Q: Which surface of the target does this antibody Fv cover? The target is Cmr5, a CRISPR type III-B/RAMP module-associated protein from Chloroflexota.

Target: MQTLDQQYSATAYTQVLAIKKEKDYKKYGAMAHKLPILIHTAGLAQALEFVQSRGEPIQKRLIEHLAVTIGQGNTETLLQTVRNTSLSGYIRLTRQILAALLWYKRFAQSILDVDVTEAAGKDEVLS

Starting Fv: VH: QVQLVQSGAEVKKPGASVKVSCKAFGYTFTKHANHWVRQAPGQGLEWVGWIYPKFGVTNYAQKFQGRVTMTRDTSISTAYMELSRLRSDDTAVYYCARLSIEIIGLDIWGQGTMVTVSS VL: DIQMTQSPSSVSASVGDRVTIACRASESVYLFLNWYQQRPGKAPQLLIYAASSLQSGVPSRFSGSGSGTDFTLTINSLQPEDFATYYCQQNDPLGVTFGGGTKLEIK

Folding the sequences together gives this model.
């Protein structure tokens, strides 16, 4: 039996590795670095909505990947859960997403060669 | 020259454990997952699991969960697979292989380690 | 688990023949399908990655095709050194699966 962190890291590894083949994979990597900042500054619901409304397709795949990683199935289910959950559930989901994002950031750097400096250089829109 | 060199053949009794090593040469060990694949005599390839050496992240086939442990020592570029509570049907050649992150394929294989489990 | 069904399990063919080997996944693996060649007594060697891309050093008589669930490996103008067992392999996020293998015997 795997711990949640062990499940998150194994799932994140495989999904980020698959992104390496995509033309725009660096945009995915940059979003992996930016999304935790968005969550900390605007909250989970607003950060997810921002990516869904303003993000490019490859960046929206990160939201789908996060939903799978934390056991929410897909983006639609994750958004419904975020909207409908209690305060304690919302705090738990935020912690789960941030725990998963730690691994997505690590693999964005190690697999995709996207570091925080490269992401920060293009995040004026988000700050 | 890029290669993987595995430890030598092992003969074990049922109930014992075996630890096979796989030393990497000629590439950045930490950036490529190390896979383990076994092959029983006359049989096909069976995936055991992988380890990503930089972070020690592992993923095991369900069949081996609870009996296999994969570790690594990045200072000597070596991956390890330990299989416990051995049975006779664990008799196989155990291969390590590198996953190339550029092509997402097992492009470098070790020579294999024969593990024989018999009374 | 994604199951990989490989057919045929064995085939006999003559030098110069065209041989086709099929691999079917139980659910879509998109293009994440690899082919390996294993000669007797040797470790497997990567032949084709991403369904259709030839690994460096692989002769052009080998080709792969397919996407999603149905994939094929084709060997045009079979040579004596092609006597081997061939495996397909997928890279699912939750686990790796090999096909059962196809043993190619040269008549």
């Amino acid at each position: 039996m795997q711990t949640l962190d062990q499940q998150y890291s194994a799932t994140a590894y495989t999904q980020v590795l698959a992104i390496k083949k995509e033309k725009d994979y660096k945009k995915y990597g940059a979003m992996a670095h930016k999304l935790p900042i968005l969550i900390h500054t605007a909250g989970l619901a607003q950060a997810l909505e921002f990516v869904q409304s303003r993000g490019e397709p490859i960046q929206k795949r990160l939201i789908e990947h996060l939903a799978v990683t934390i056991g929410q199935g897909n983006t639609e289910t994750l958004l419904q859960t975020v909207r409908n959950t209690s305060l304690s559930g919302y705090i738990r989901l935020t912690r789960q997403i941030l725990a998963a994002l730690l691994w997505y950031k690590r693999f964005a750097q190690s697999i995709l060669d996207v570091d925080v400096t490269e992401a920060a250089g293009k995040d004026e829109v988000l700050s | 020259q890029v290669q993987l060199v595995q430890s030598g053949a092992e003969v074990k009794k049922p109930g014992a454990s075996v630890k096979v090593s796989c030393k990497a040469f000629g590439y950045t060990f930490t950036k490529h997952a190390n896979h383990w694949v076994r092959q029983a005599p006359g049989q096909g390839l069976e995936w055991v699991g992988w380890i990503y050496p930089k972070f020690g992240v592992t993923n095991y086939a369900q069949k081996f969960q609870g009996r296999v442990t994969m570790t690594r020592d990045t200072s000597i570029s070596t991956a390890y697979m330990e299989l416990s509570r051995l049975r006779s049907d664990d008799t196989a050649v155990y291969y390590c292989a590198r996953l190339s992150i550029e092509i997402i394929g097992l492009d470098i294989w070790g020579q294999g380690t024969m593990v024989t489990v018999s009374s | 688990d994604i199951q990989m069904t490989q057919s045929p399990s064995s085939v006999s063919a003559s030098v110069g023949d065209r041989v086709t080997i099929a691999c079917r996944a139980s659910e879509s693996v998109y293009l994440f399908l690899n082919w390996y060649q294993q000669r007797p007594g040797k470790a497997p060697q990567l032949l084709i990655y991403a369904a259709s891309s030839l690994q460096s050093g692989v002769p052009s008589r080998f080709s792969g095709s397919g996407s999603g669930t149905d994939f094929t490996l084709t060997i045009n103008s079979l040579q004596p050194e092609d006597f081997a067992t061939y495996y397909c392999q997928q890279n699912d996020p939750l686990g790796v699966t090999f096909g059962g293998g196809t043993k190619l015997e040269i008549k």

A: It covers a mostly helical face, formed by stretches near both ends of the target, that mixes aromatic and aliphatic side chains with polar ones. All structures here are modeled, so every effect on binding is a prediction, not a measurement. HC and LC mark the binder's heavy and light chains, each numbered sequentially.

Q: HC Ile104, in CDR-H3, rests against target Leu17 and Lys21. Is HC p.Ile104Gln harmful or helpful?

A: Very harmful here, by prediction. The mutant has no reliable bound pose, so lost hydrophobic contact is only a guess at the cause. The starting Fv remains the parent sequence.

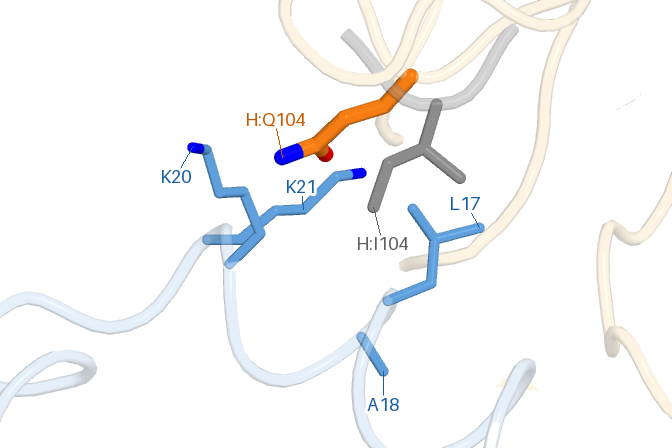
HC p.Ile104Gln overlaid on the parent's pose, with the old side chain gray, the new one orange, and target Leu17, Ala18, Lys20 and Lys21 blue. The close-ups each come from a single predicted structure, whose polar contacts are dashed; the text counts only contacts that most of the models share.

Q: LC Asp92, in CDR-L3, makes no consistent target contact. What's LC p.Asp92Tyr likely to do to binding?

A: Enhance it greatly, the model suggests, and this mutant becomes the parent sequence. The tyrosine finds no consistent partner either, while packing is lost between HC Leu99 and target Leu17 and between LC Pro93 and target Thr14. The contacts don't explain the gain.

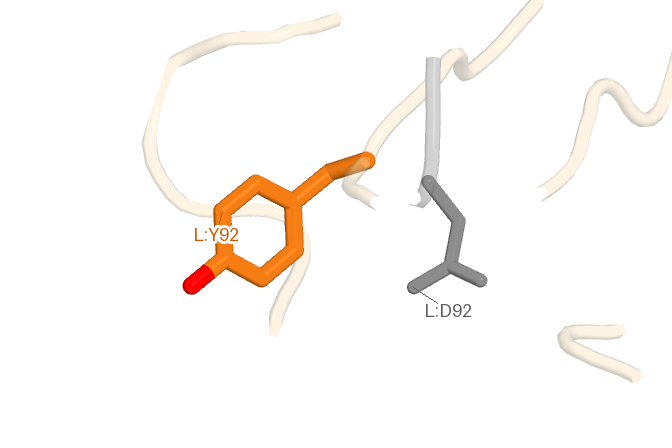
LC p.Asp92Tyr, with no target residue near enough to draw.

Q: LC Phe32, in CDR-L1, lies against target Ala18 and Lys21. Does LC p.Phe32Gly make the binder stick better?

A: No, predicted binding stays roughly where it was, and the phenylalanine is kept. Glycine gives up those contacts, which suggests the ring contributes little in this setting.

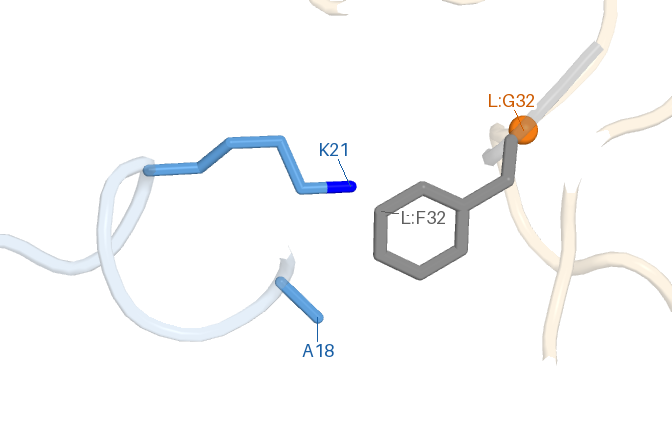
LC p.Phe32Gly beside target Ala18 and Lys21.

Q: HC Ile104 still meets target Leu17 and Lys21. Is binding lower or higher after HC p.Ile104Thr?

A: Much lower, as computed, so the parent sequence stands. Threonine touches the same residues, and HC Lys31 gains a hydrogen bond to the backbone of target Ser110. Perhaps the shorter side chain covers the patch less well.

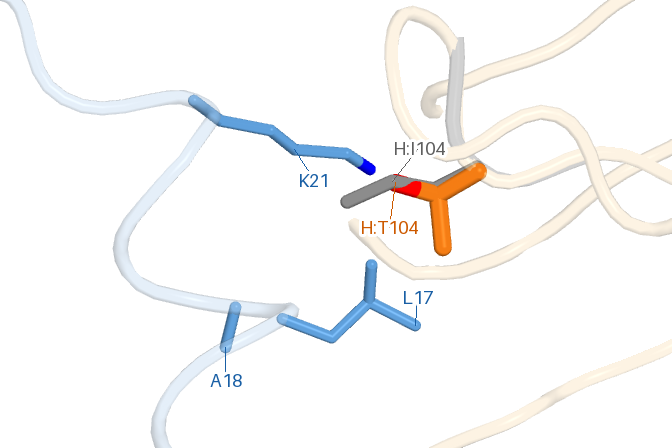
HC p.Ile104Thr with target Leu17, Ala18 and Lys21.

Q: HC Val57, in CDR-H2, sits against target Ser9 and Trp103. Is HC p.Val57Ile harmful or helpful?

A: Harmful, the prediction says, so valine stays. Isoleucine keeps both contacts and also reaches target Tyr13 and Phe107. Touching more need not mean fitting better: the extra carbon may crowd these aromatic rings.

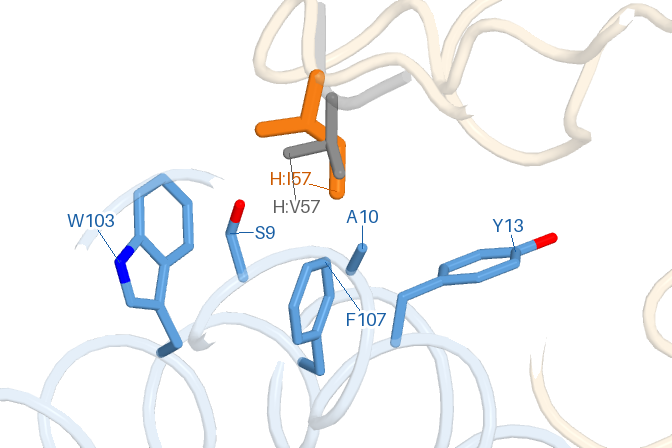
HC p.Val57Ile among target Ser9, Ala10, Tyr13, Trp103 and Phe107.

Q: HC Ile101, in CDR-H3, leans on target Leu17. What's HC p.Ile101Trp likely to do?

A: It is expected to diminish binding sharply and is not kept. No convincing complex emerges, possibly because the bulky indole has no room there.

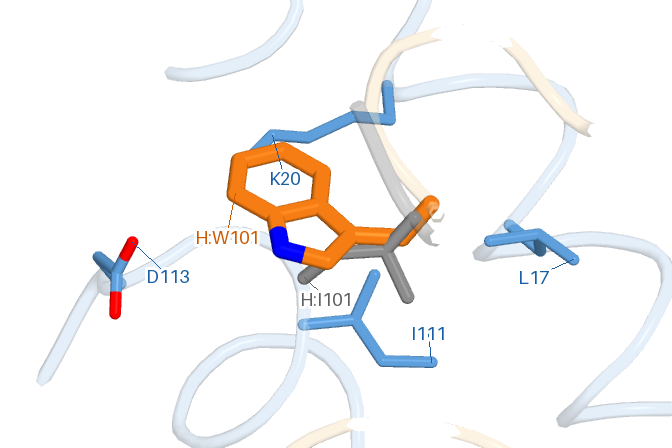
HC p.Ile101Trp overlaid on the parent's pose, with target Leu17, Lys20, Ile111 and Asp113.

Q: With LC Tyr92 in place, HC Ile104 contacts target Leu17 and Lys21. Does HC p.Ile104Gln make this version stick better?

A: Yes, it improves predicted binding and joins the parent sequence. Glutamine keeps both contacts and hydrogen-bonds to the backbone of target Leu17, while HC Ile101 shifts from target Leu17 to target Ile111. The amide plausibly reaches a backbone partner that threonine cannot. Since the same substitution fares badly alongside LC Asp92, its benefit appears to depend on LC Tyr92, for reasons that remain unclear.

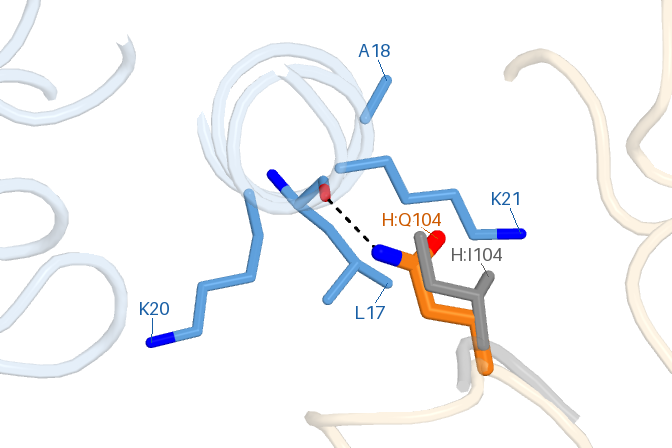
HC p.Ile104Gln with target Leu17, Ala18, Lys20 and Lys21.

Q: In this new parent sequence, HC Val57 still touches target Ser9 and Trp103. Is binding lower or higher after HC p.Val57Ile?

A: Far lower in the model, so valine is retained. Isoleucine again extends to target Tyr13 and Phe107, and the LC Pro93 backbone gains a hydrogen bond to target Thr14. Crowding would fit the loss in both backgrounds.

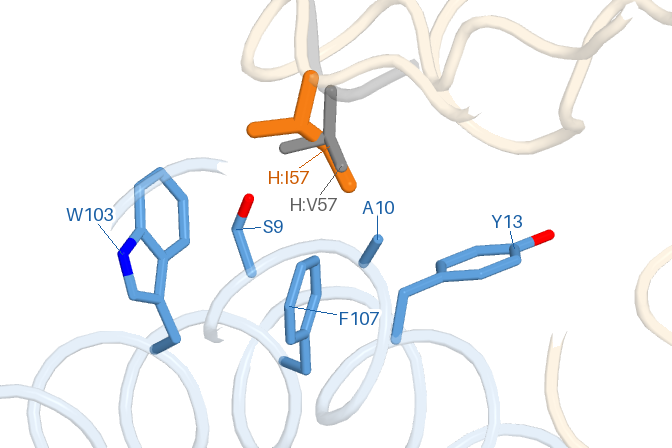
HC p.Val57Ile near target Ser9, Ala10, Tyr13, Trp103 and Phe107.

Q: Threonine is about the size of that valine against target Ser9 and Trp103. Is HC p.Val57Thr harmful or helpful?

A: Harmful, as modeled, and it is set aside. Threonine holds target Ser9 but loses target Trp103. Elsewhere, HC Ile101 picks up target Lys20, and the LC Pro93 backbone hydrogen-bonds to target Thr14. A hydroxyl probably suits the target's indole less than a methyl does, so both size and polarity seem to matter.

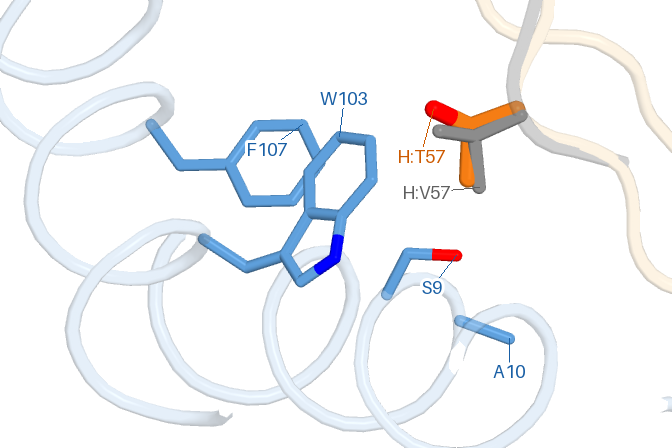
HC p.Val57Thr with target Ser9, Ala10, Trp103 and Phe107.

Q: HC Tyr52, in CDR-H2, nestles against target Tyr13 and Phe107 and hydrogen-bonds to target Ser110. What's HC p.Tyr52His likely to do?

A: Weaken predicted binding severely, so tyrosine stays. The mutant cannot be placed on the target with confidence. Histidine, smaller and more polar, probably cannot supply the aromatic contact and reach the serine at once.

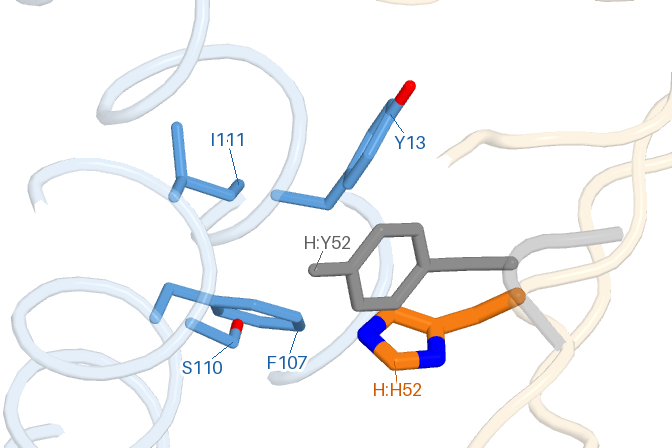
HC p.Tyr52His overlaid on the parent's pose, with target Tyr13, Phe107, Ser110 and Ile111.

Q: HC Trp50, also in CDR-H2, covers target Ala10 and Tyr13. Does HC p.Trp50Tyr make the binder stick better?

A: No, it makes computed binding much worse, and the parent sequence is unchanged. Tyrosine keeps target Tyr13 and hydrogen-bonds to target Thr14, but loses target Ala10. The new bond apparently cannot replace the indole's broad nonpolar face.

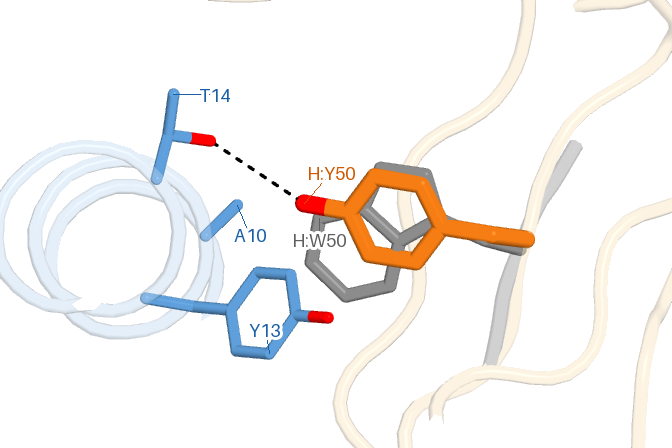
HC p.Trp50Tyr beside target Ala10, Tyr13 and Thr14.

Q: In the same loop, HC Phe55 contacts target Trp103, Arg106, Phe107 and Ser110. Is binding lower or higher after HC p.Phe55Asn?

A: It is predicted to be far lower, so phenylalanine remains. The bound arrangement is uncertain, but a small polar amide is presumably a poor replacement for a ring on this partly aromatic patch.

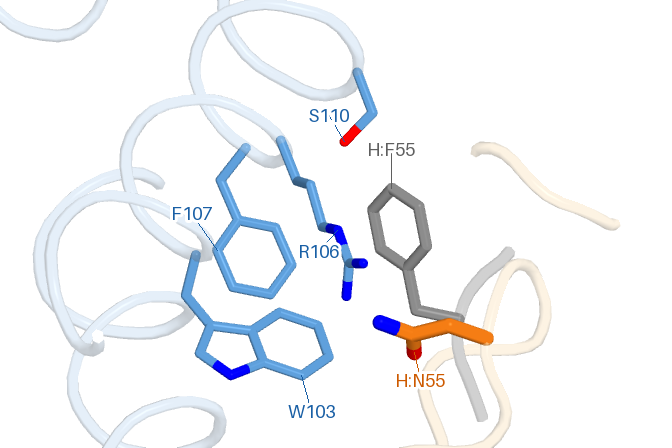
HC p.Phe55Asn overlaid on the parent's pose, with target Trp103, Arg106, Phe107 and Ser110.

Q: HC Leu99, in CDR-H3, only grazes target Tyr13 and Leu17. Is HC p.Leu99Tyr harmful or helpful?

A: Harmful, by prediction, and it is not carried forward. Tyrosine settles against target Leu17, while HC Ile101 leaves target Ile111 and returns to target Leu17. The larger ring may disturb a favorable arrangement of the loop.

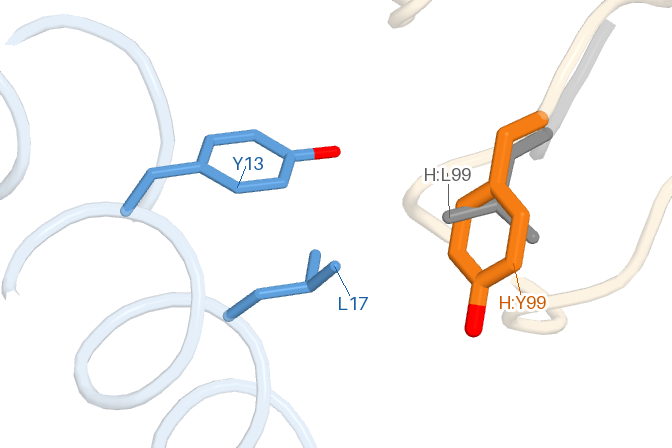
HC p.Leu99Tyr with target Tyr13 and Leu17.

Q: LC Leu31, in CDR-L1, has no regular partner on the target. What's LC p.Leu31Asp likely to do to binding?

A: It is expected to enhance it, and this mutant becomes the parent sequence. Aspartate forms a salt bridge with target Lys21. The gain likely comes from replacing an unengaged hydrophobic side chain with a charge that complements the lysine.

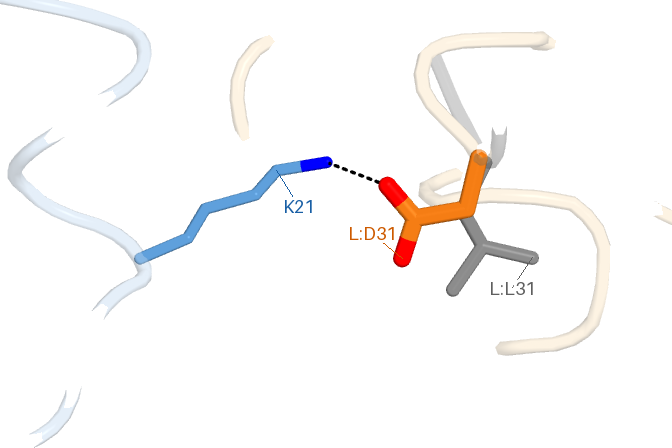
LC p.Leu31Asp beside target Lys21.

Q: HC Trp50 still lies over target Ala10 and Tyr13. Does HC p.Trp50Val make the binder stick better?

A: No, modeled binding is far worse, and tryptophan stays. No dependable pose is found. As with tyrosine, a smaller side chain probably leaves too much of this helix uncovered.

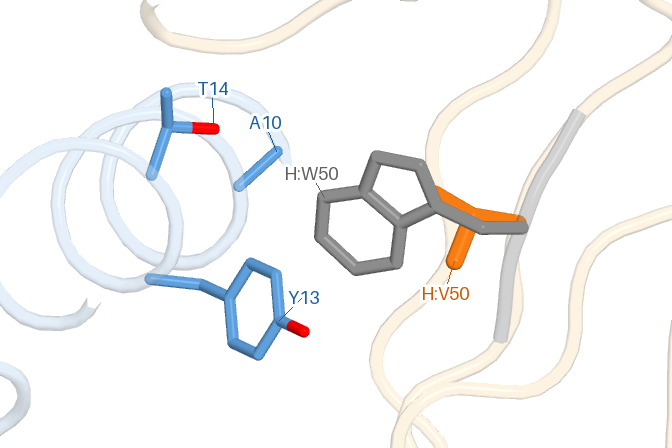
HC p.Trp50Val overlaid on the parent's pose, with target Ala10, Tyr13 and Thr14.

Q: Which sequence ranks best overall?

A: The one carrying HC p.Ile104Gln and LC p.Leu31Asp/p.Asp92Tyr: VH: QVQLVQSGAEVKKPGASVKVSCKAFGYTFTKHANHWVRQAPGQGLEWVGWIYPKFGVTNYAQKFQGRVTMTRDTSISTAYMELSRLRSDDTAVYYCARLSIEIQGLDIWGQGTMVTVSS VL: DIQMTQSPSSVSASVGDRVTIACRASESVYDFLNWYQQRPGKAPQLLIYAASSLQSGVPSRFSGSGSGTDFTLTINSLQPEDFATYYCQQNYPLGVTFGGGTKLEIK

It is predicted to bind far better than the start, with a confidently modeled interface. In this complex LC Tyr92 hydrogen-bonds to target Gln15 and rests on target Ala18, contacts not evident when it first enters.

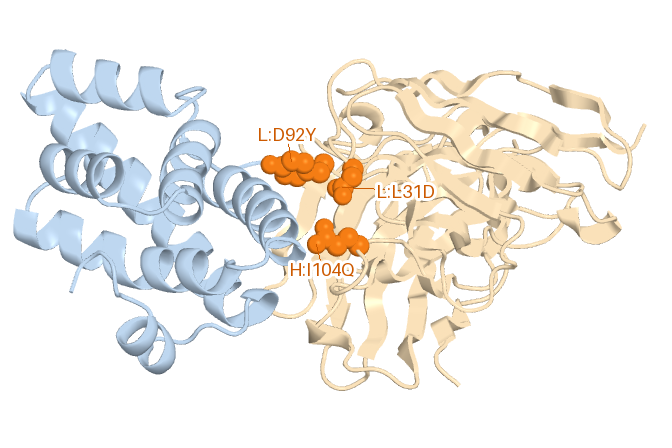
The whole final complex, with the target pale blue, the binder pale orange, and side chains that differ from the start as orange spheres.

Q: What does this target want from a binder?

A: The predictions favor an aromatic CDR-H2 over the surface around target Tyr13, Trp103 and Phe107. That means the broad ring of HC Trp50, the ring and hydroxyl of HC Tyr52, and the nonpolar ring of HC Phe55, with small, hydrophobic HC Val57 alongside.

From target Gln15 to Lys21, they favor side chains with polar groups: LC Asp31 for the lysine's charge, LC Tyr92, and, provided that tyrosine is present, HC Gln104 for the backbone of target Leu17. The LC Phe32 ring seems dispensable where tested.

They disfavor shrinking the CDR-H2 aromatics, adding bulk or polarity at HC position 57, threonine at HC position 104, and large rings at HC positions 99 and 101.